Target, a PaaI family thioesterase from Brevibacterium: MIRKYRPVHGGAHVVIAESLASLHSYFISGRPVVGVDLNATHVRAAKDGHVHATATLNHHGRTMINHEVRMTDDEGRLLSIVRITNMVLGAKR
Starting design, an antibody Fv with heavy chain (HC) and light chain (LC), each numbered sequentially from its first residue: VH: QVQLVQSGAEVRKPGASVTVSCKTSGYSFYQLVIVWVRQAPGQGLEWMGVIIIIPTKTYFAQKFKGRVTLTRDTSTSTVFMELSSLRSDDTAIYYCARLKYDLVYGILVPQFDFWGQGTLVTVSS VL: DIVMTQSPLSLPVTPGEAASISCRSSQSLETPMGLNFLDWYLQKPGQSPQLLIYLASPDFTGVPHRFSGSGSGTEFTLKISRVEAEDVGVYYCMQTMAGPTFGQGTKVEIK

The two are predicted to dock like this:
């Protein structure tokens, strides 16, 4: 899942990534989700252009969903990698 | 301020298809999530589906799977809803709305905060 | 699907009087963290629906003080302490604990 954003601080990459992963987790589970773990690695500063966020689903269990979000610039260079785990609320039945 | 402006009223025969447009402004189109809700005459509201603009992802209520297609045109900031194999009980006002989402205590919480004006679709023989 | 049941379906009121609208869900809308995934919408005559209260609580909304939401789990209430002419319309509860579903609506009108 890919979204474009204007250049921002590396901390904003974390907010963007968590929101994108949580949104995807919400729709694929059909249930509310809560973030329970997040890890970020920032490897390059963003300057001009847009930041492209690409979410990859790593695991979709009944209660846990894990994504990796890669943040790239307009030239495809890696800026940040963020890994997010969501817990699905109300997942029993 | 987000604005959602829908296309005008449509009349169709049973078995045909209809497309309703929803033109957005006042917010970054790439960051929008748009839901579709309908309201039959004298009845309540019924959620149909959702489109995430980029990447384009769609999810539908089970009742509408296979009959509803949601698409978008980024050059005009417009979302389209197509309903096929129309029946008389598809006569309704169709609304687009923005799904706003917040993290509340780390929980993703959705709301439908801005609505289009509605589009009447009439299906009659 | 989670079924939402509202009562009453029609609520004629005298201006300045209180109104109370009930909403019941077929499954709990409460998360382990205590949030209830229930929203209230108002559809004024001839208008699109508008968000009134989300998460069953005024703590998360900027509505007029005469509106209050309460309840948890499967039973929820919207109260209007003193109904004004601008409050006329159909009130819907909606859950987002699963794929969204609405109640049947409660028509509030001045008698």
């Amino acid at each position: 899942m890919i979204r474009k954003y204007r250049p921002v601080h590396g901390g904003a990459h974390v907010v963007i990534a968590e929101s994108l992963a949580s949104l995807h987790s919400y729709f694929i589970s059909g249930r509310p989700v809560v973030g329970v773990d997040l890890n970020a690695t920032h490897v390059r500063a963003a300057k001009d252009g847009h930041v492209h966020a690409t979410a990859t689903l790593n695991h979709h269990g009944r209660t846990m969903i894990n994504h990796e979000v890669r943040m790239t610039d307009d030239e495809g260079r890696l800026l940040s990698i963020v890994r997010i785990t969501n817990m699905v609320l109300g997942a029993k039945r | 301020q987000v604005q959602l402006v829908q296309s005008g009223a449509e009349v169709r025969k049973p078995g045909a298809s209809v497309t309703v447009s929803c033109k957005t402004s006042g917010y970054s189109f790439y960051q929008l999530v748009i839901v579709w809700v309908r309201q039959a005459p004298g009845q309540g509201l019924e959620w149909m589906g959702v489109i995430i603009i980029i990447p384009t992802k769609t999810y539908f209520a089970q009742k509408f799977k296979g009959r509803v297609t949601l698409t978008r045109d980024t050059s005009t900031s417009t979302v389209f809803m197509e309903l096929s194999s129309l029946r008389s009980d598809d006569t309704a006002i169709y609304y687009c709305a923005r799904l706003k989402y917040d993290l509340v205590y780390g929980i993703l919480v959705p709301q439908f905060d801005f609505w289009g004006q509605g589009t009447l679709v009439t299906v009659s023989s | 699907d989670i079924v939402m049941t509202q009562s009453p379906l029609s609520l004629p009121v005298t201006p300045g009087e209180a109104a109370s609208i009930s909403c019941r869900s077929s499954q709990s809308l409460e998360t382990p963290m205590g949030l209830n995934f229930l929203d209230w919408y108002l559809q004024k005559p001839g208008q699109s629906p508008q968000l009134l209260i989300y998460l069953a609580s005024p703590d998360f909304t900027g509505v007029p003080h005469r509106f209050s939401g309460s309840g948890s789990g499967t039973e929820f209430t919207l109260k209007i302490s003193r109904v004004e002419a601008e409050d006329v319309g159909v009130y819907y509860c909606m859950q987002t604990m699963a794929g969204p579903t609405f109640g049947q609506g409660t028509k509030v009108e001045i008698k």

All structures described here are computed models, and the effect of each sequence change was inferred from a structure prediction model's confidence in the interface, not from a binding measurement. Each variant is compared with the incumbent, the best-predicted design up to that point.

Against the target, the LC M97F variant was predicted to perform better than the incumbent, here the starting design. M97, in CDR-L3, had rested on target P32. F97 covered R31, P32 and G90 in the target's loops, and the neighboring LC T31 and LC P32 gained contacts with P32 and L89, respectively. The backbone of LC T96 also formed a hydrogen bond to Y26, while LC M33 lost L89. The broad aromatic ring probably suited this loop surface better than the flexible methionine. LC F97 was carried forward.

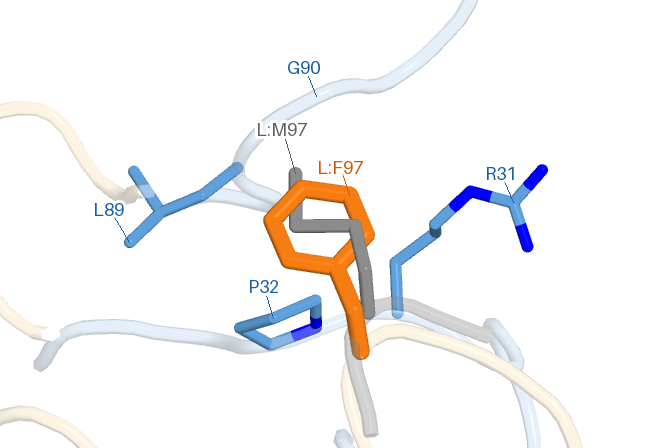
Close-up of LC M97F, with the old side chain gray, the new one orange and target residues R31, P32, L89 and G90 blue. The close-ups each come from a single predicted structure, whose polar contacts are dashed; the description keeps to bonds found in a majority of the models.

Binding to the target after HC V50F/L99D was predicted to be strongly reduced. V50 in CDR-H2 and L99 in CDR-H3 had both packed against F27, a helix residue of the target. In the variant, neither new side chain could be placed with confidence, so no contacts can be assigned to them. A charged aspartate is a poor partner for an aromatic ring, and the larger phenylalanine may have lacked room, but the two effects cannot be separated. The incumbent was retained.

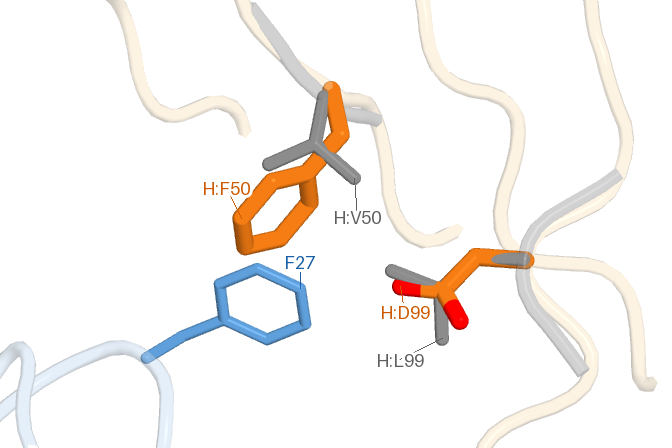
Close-up of HC V50F/L99D laid onto the earlier design's pose, with target residue F27.

Annotation for HC Y30S/L108I: affinity-reducing, as predicted. Y30, in CDR-H1, had lain against K4 of the target, whereas S30 only grazed R3. In CDR-H3, I108 kept the contacts of L108 with S22, L23 and Y26 but lost the backbone-to-backbone hydrogen bond with V33. Isoleucine branches close to the backbone, which may have disturbed that pairing, although the variant does not isolate either change. The incumbent stood.

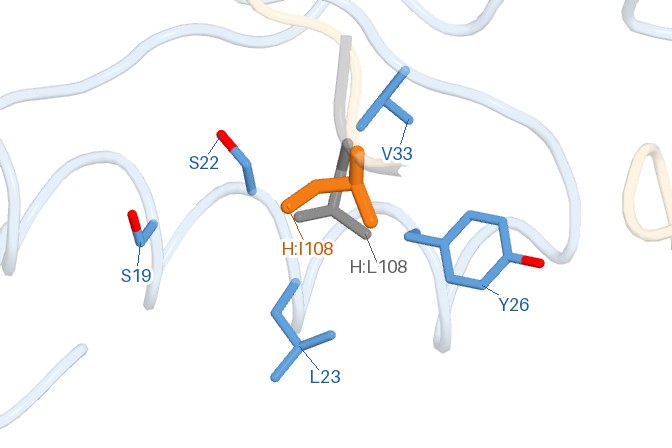
Close-up of HC L108I, with target residues S19, S22, L23, Y26 and V33.

Against the target, the LC F37L/A98P variant was predicted to perform far worse than the incumbent. L37, in CDR-L1, still touched P32, as F37 had. P98, in CDR-L3, packed against Y26, G30 and R31, which A98 had only brushed, while LC T31 lost its contact with P32. These contacts do not explain so large a drop. Proline's rigidity may have strained the loop, but the loss of the aromatic ring at position 37 could also have contributed. Neither change was kept.

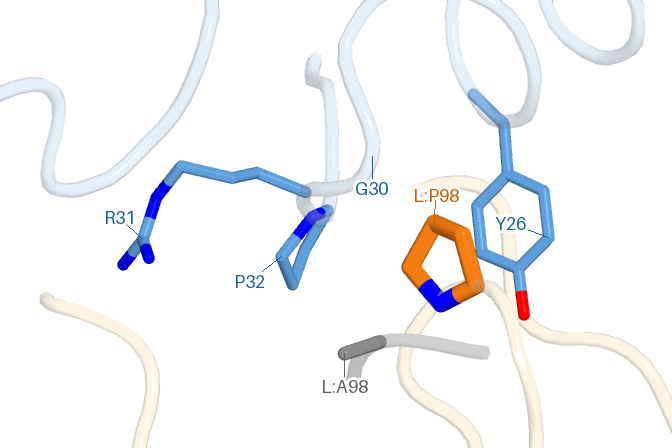
Close-up of LC A98P, with the old binder laid onto the new pose and target residues Y26, G30, R31 and P32.

Binding to the target after HC L103F/LC T31Y was predicted to be strongly reduced. L103, in CDR-H3, had packed on E18 and S19; F103 shifted to S19 and S22. In CDR-L1, T31 had touched P32 and L89, and Y31 kept only L89. Contacts from HC I52 to F27 and from LC P32 to L89 also disappeared. Both replacements were considerably larger, so crowding is a plausible cause, but the pair leaves their shares unresolved. The incumbent was unchanged.

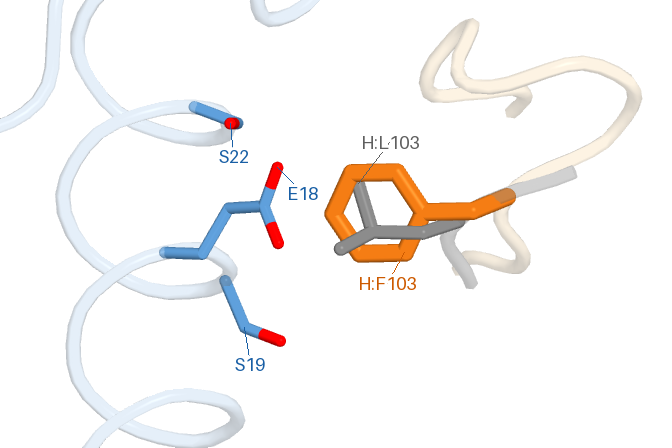
Close-up of HC L103F, with target residues E18, S19 and S22.

Annotation for HC I107L: affinity-reducing, as predicted. I107, in CDR-H3, had packed firmly on V34, in a target strand, and L89, in a loop. L107 made only marginal contact with these residues and with P32 and V33, and LC F97 lost R31. The two side chains are equally greasy and similar in size, so the difference probably lies in shape, with isoleucine's branching nearer the backbone giving the better fit. I107 was retained.

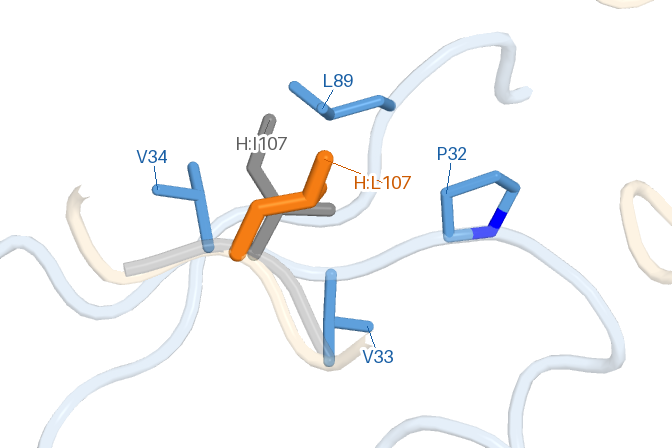
Close-up of HC I107L, with target residues P32, V33, V34 and L89.

Against the target, the HC V33T/L103R variant was predicted to perform worse than the incumbent. V33, in CDR-H1, had packed on F27, but T33 only skimmed L23. The side chain of R103 stayed against E18 and formed hydrogen bonds to the E18 backbone and to S22, although the contact with S19 was lost. HC P55 gained L20, while LC P32 lost L89. The new polar contacts evidently did not compensate, perhaps because threonine is a less suitable neighbor for F27 than valine. Neither change was adopted.

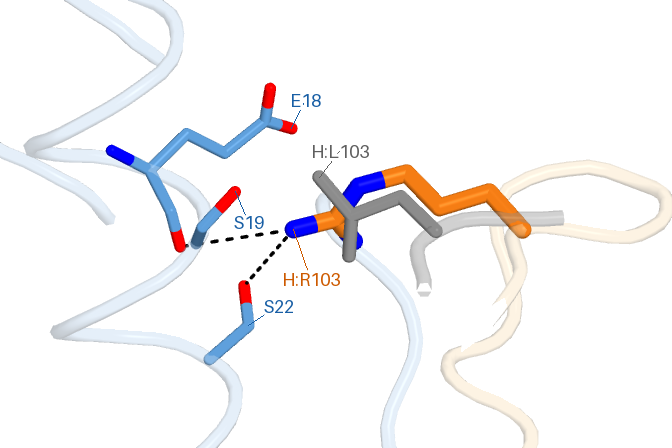
Close-up of HC L103R, with target residues E18, S19 and S22.

Binding to the target after HC I107F/LC F97N was predicted to be strongly reduced. F107 preserved the contacts of I107 with V34 and L89. N97, by contrast, kept only P32 and gave up R31 and G90, while LC T31 lost P32 and LC P32 lost L89. Replacing an aromatic ring with a small polar side chain probably weakened the light-chain contact, but a cost from the bulkier residue at HC 107 cannot be excluded. The incumbent remained in place.

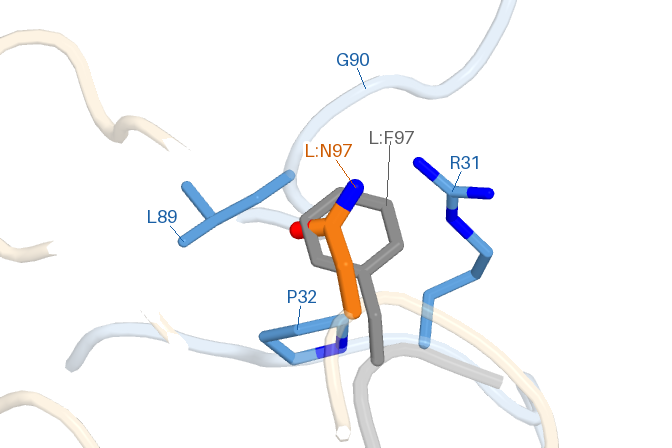
Close-up of LC F97N, with target residues R31, P32, L89 and G90.

Annotation for LC P32D/F97A: affinity-reducing, as predicted. P32, in CDR-L1, had packed on L89; D32 merely grazed G90, A91 and K92. A97 no longer covered R31, P32 and G90 with a side chain, although its backbone formed a hydrogen bond to R31. The likely reason is lost nonpolar surface at one or both sites, which the variant does not distinguish. Neither change was carried forward.

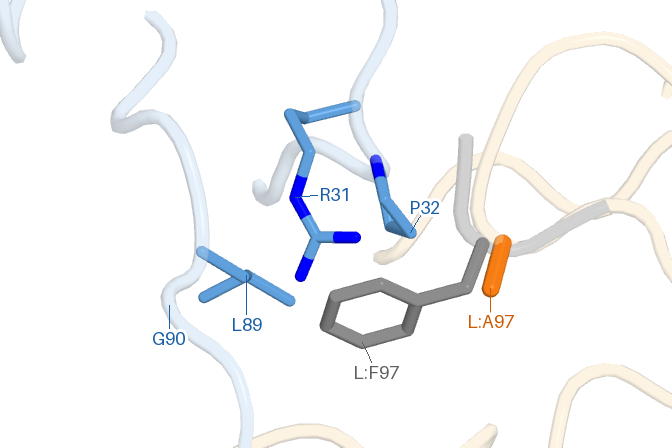
Close-up of LC F97A, with target residues R31, P32, L89 and G90.

Against the target, the HC Y30E/L108F variant was predicted to perform on par with the incumbent. E30 gave up the firm contact of Y30 with K4 and only brushed R3 and K4. F108 retained every contact of L108, with S22, L23 and Y26, together with the backbone pairing to V33. Phenylalanine therefore appeared to fit at position 108, though a small gain and a small loss could have cancelled. The incumbent was left as it was.

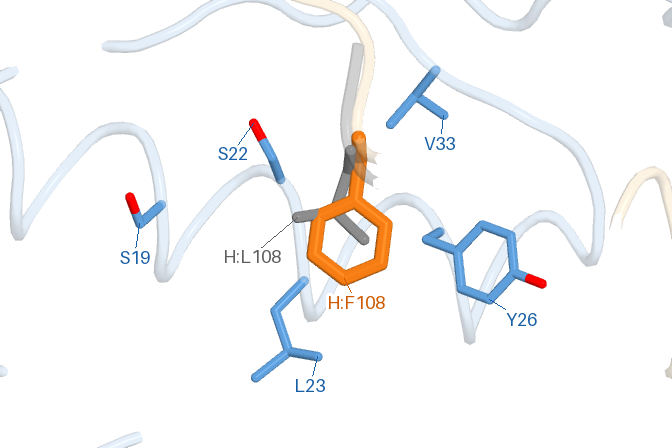
Close-up of HC L108F, with target residues S19, S22, L23, Y26 and V33.

Binding to the target after HC L32Q was predicted to be essentially unchanged. L32, in CDR-H1, had made only slight contact with R3, and Q32 had no lasting contact with the target. With so little interface at stake, exchanging a nonpolar side chain for a polar one probably had little to disrupt. The change was not adopted.

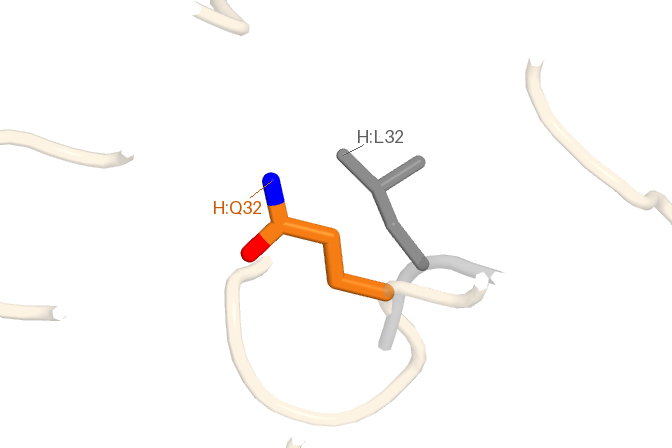
Close-up of HC L32Q, with no target residue close enough to be drawn.

Annotation for HC I54Y/Y59W: affinity-neutral, as predicted. Both positions lie in CDR-H2. Y54 kept the contact of I54 with I2. W59 stayed on F27, exchanging I28 for H24. Tryptophan probably served as a substitute for tyrosine because it also offers a large aromatic surface to F27. The incumbent was retained.

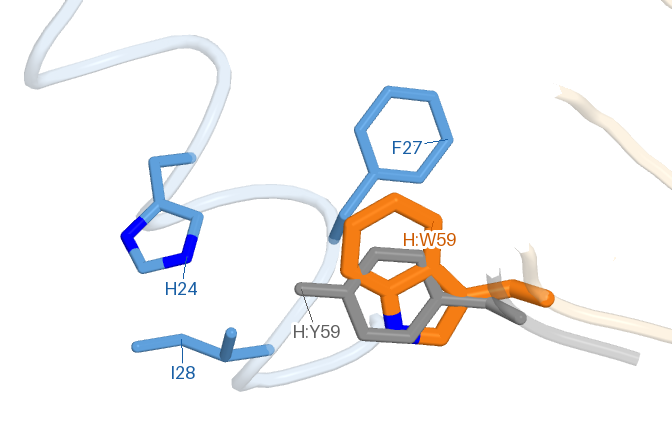
Close-up of HC Y59W, with target residues H24, F27 and I28.

Against the target, the HC Y59S variant was predicted to perform far worse than the incumbent. Y59 had packed on F27 and I28, whereas S59 scarcely reached F27. HC K57 moved onto H24 without making up the loss. As the only change, it points to position 59 itself: serine is probably too small to cover this part of the helix. Y59 was kept.

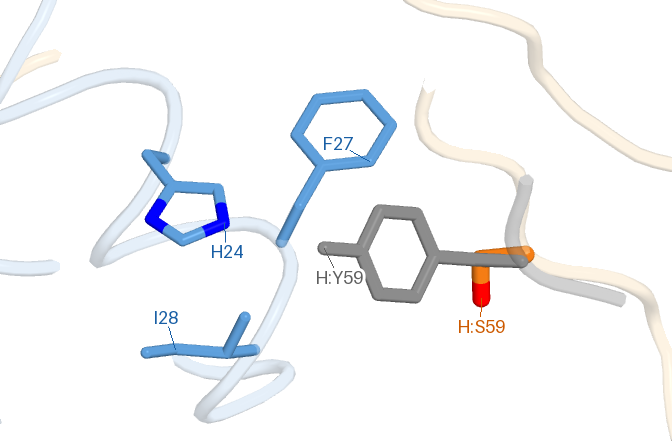
Close-up of HC Y59S, with target residues H24, F27 and I28.

Binding to the target after HC Y30S/P55L was predicted to be improved. S30 gave up the contact with K4. In CDR-H2, P55 had touched M1, while L55 packed on M1, L20 and H24. HC I54 also gained L20, and LC M33 gained L89. Leucine's longer nonpolar side chain probably accounts for the wider coverage near L20, although the gain belongs formally to the pair. Both changes were carried forward.

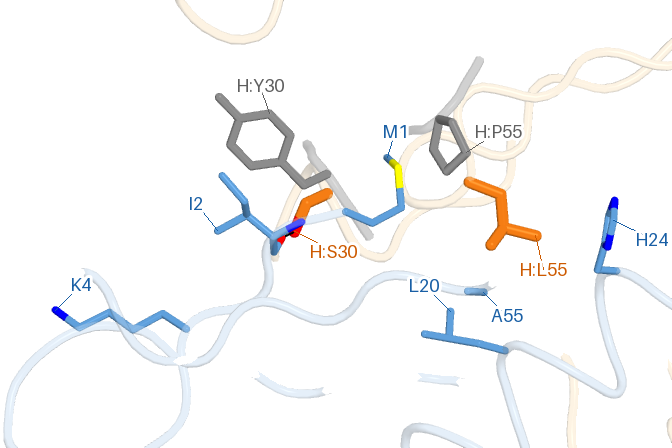
Close-up of HC P55L/Y30S, with target residues M1, I2, K4, L20, H24 and A55.

Annotation for HC V50I/I107L: strongly affinity-reducing, as predicted. I50 lost the steady contact of V50 with F27. L107 again made only weak contact with P32, V33, V34 and L89, and LC T31 lost P32. I107L alone had been predicted to be unfavorable in the earlier incumbent. The extra bulk of isoleucine at position 50 may have added to the loss, but V50I was not tested alone. The incumbent was unchanged.

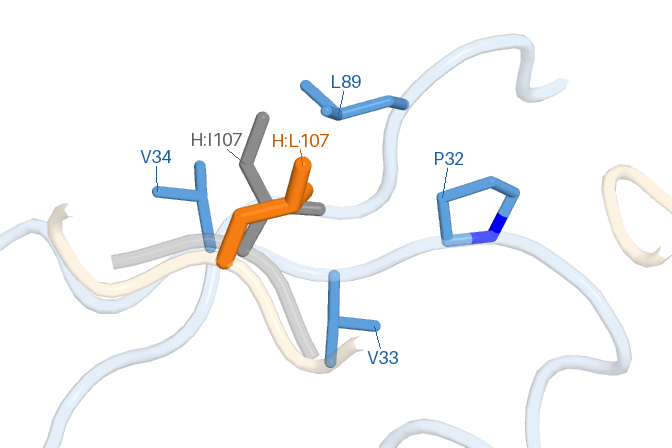
Close-up of HC I107L, with target residues P32, V33, V34 and L89.

Against the target, the HC Y59I variant was predicted to perform worse than the incumbent. In the incumbent, Y59 formed a hydrogen bond to H24 and packed on F27 and I28. I59 kept only F27. HC K57 gained H24, and LC M33 lost L89. Isoleucine supplied nonpolar surface but neither an aromatic ring nor a polar group, which probably explains the reduction. Y59 was retained.

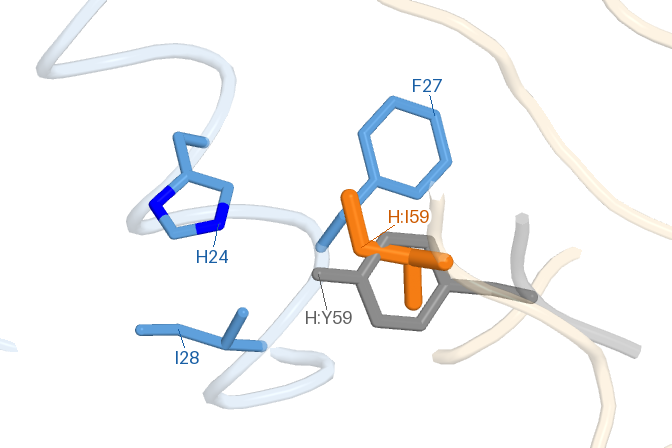
Close-up of HC Y59I, with target residues H24, F27 and I28.

Binding to the target after HC I52F was predicted to be strongly reduced. F52, in CDR-H2, kept the contacts of I52 with L23 and F27 and added H24. HC Q31, W47 and Y59 also gained contacts, with I16, F27 and H24, respectively, while HC L103 lost E18 and LC M33 lost V34. The contact changes alone do not explain the size of the drop. The larger ring may have forced an unfavorable rearrangement. I52 was kept.

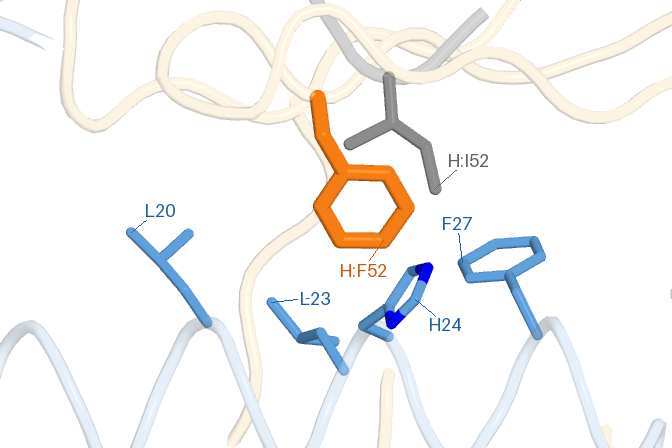
Close-up of HC I52F, with target residues L20, L23, H24 and F27.

Annotation for HC L108F/LC T31V: affinity-enhancing, as predicted. F108 kept the contacts with S22, L23 and Y26 and the backbone hydrogen bond with V33. V31 kept those of T31 with P32 and L89. HC V33 gained L23, but LC M33 lost V34 and L89, so the contacts do not clearly explain the gain. Valine's less polar side chain may be better suited to P32 and L89, but the pair does not isolate its effect. Both changes were carried forward.

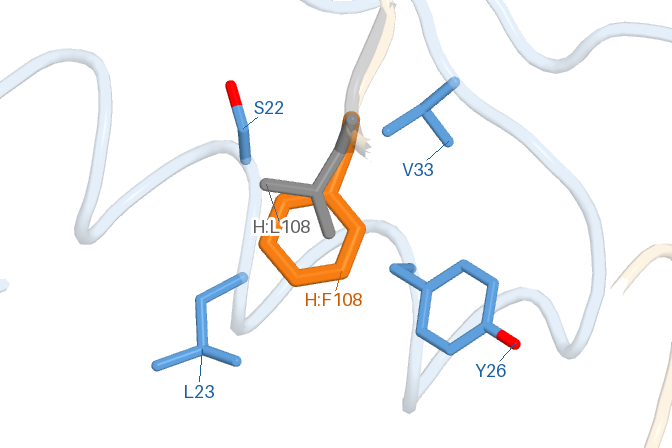
Close-up of HC L108F, with target residues S22, L23, Y26 and V33.

The last variant was the best overall. It combined HC Y30S/P55L/L108F with LC T31V/M97F and was predicted to be far better than the starting design. Final design: VH: QVQLVQSGAEVRKPGASVTVSCKTSGYSFSQLVIVWVRQAPGQGLEWMGVIIIILTKTYFAQKFKGRVTLTRDTSTSTVFMELSSLRSDDTAIYYCARLKYDLVYGIFVPQFDFWGQGTLVTVSS VL: DIVMTQSPLSLPVTPGEAASISCRSSQSLEVPMGLNFLDWYLQKPGQSPQLLIYLASPDFTGVPHRFSGSGSGTEFTLKISRVEAEDVGVYYCMQTFAGPTFGQGTKVEIK

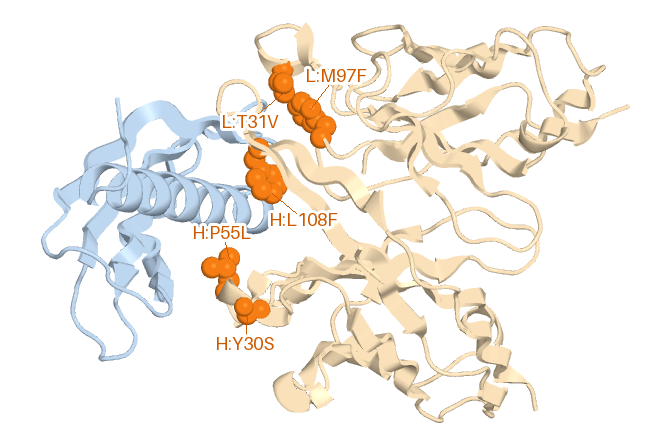
The whole final complex, with the target pale blue, the binder pale orange and the side chains that differ from the start shown as orange spheres.

Taken together, the predictions favor a largely nonpolar binder surface built around the target helix residues L23 and F27. At HC 59, a large aromatic side chain is preferred: tyrosine and tryptophan were tolerated, while serine and isoleucine, each tested alone, were not. HC 52 and HC 107 favor isoleucine; phenylalanine at 52 and leucine at 107 were unfavorable on their own. HC 50 appears to favor compact valine, HC 33 valine and HC 99 a nonpolar residue such as leucine, but the alternatives were tested only in pairs. HC 103 likewise seems best left as leucine.

HC 108 accepts leucine or phenylalanine against S22, L23 and Y26, whereas isoleucine coincided with loss of the backbone pairing to V33. HC 55 appears to benefit from leucine, which reaches L20 and H24. At the light-chain edge, phenylalanine at LC 97 is the clearest preference, covering R31, P32 and G90. A small nonpolar residue at LC 31 and proline at LC 32 also seem suitable beside L89, with less certainty. HC 30 and HC 32 appear permissive, making little essential contact. The main features to avoid are charge facing F27, small side chains at HC 59 or LC 97, and added bulk at HC 52.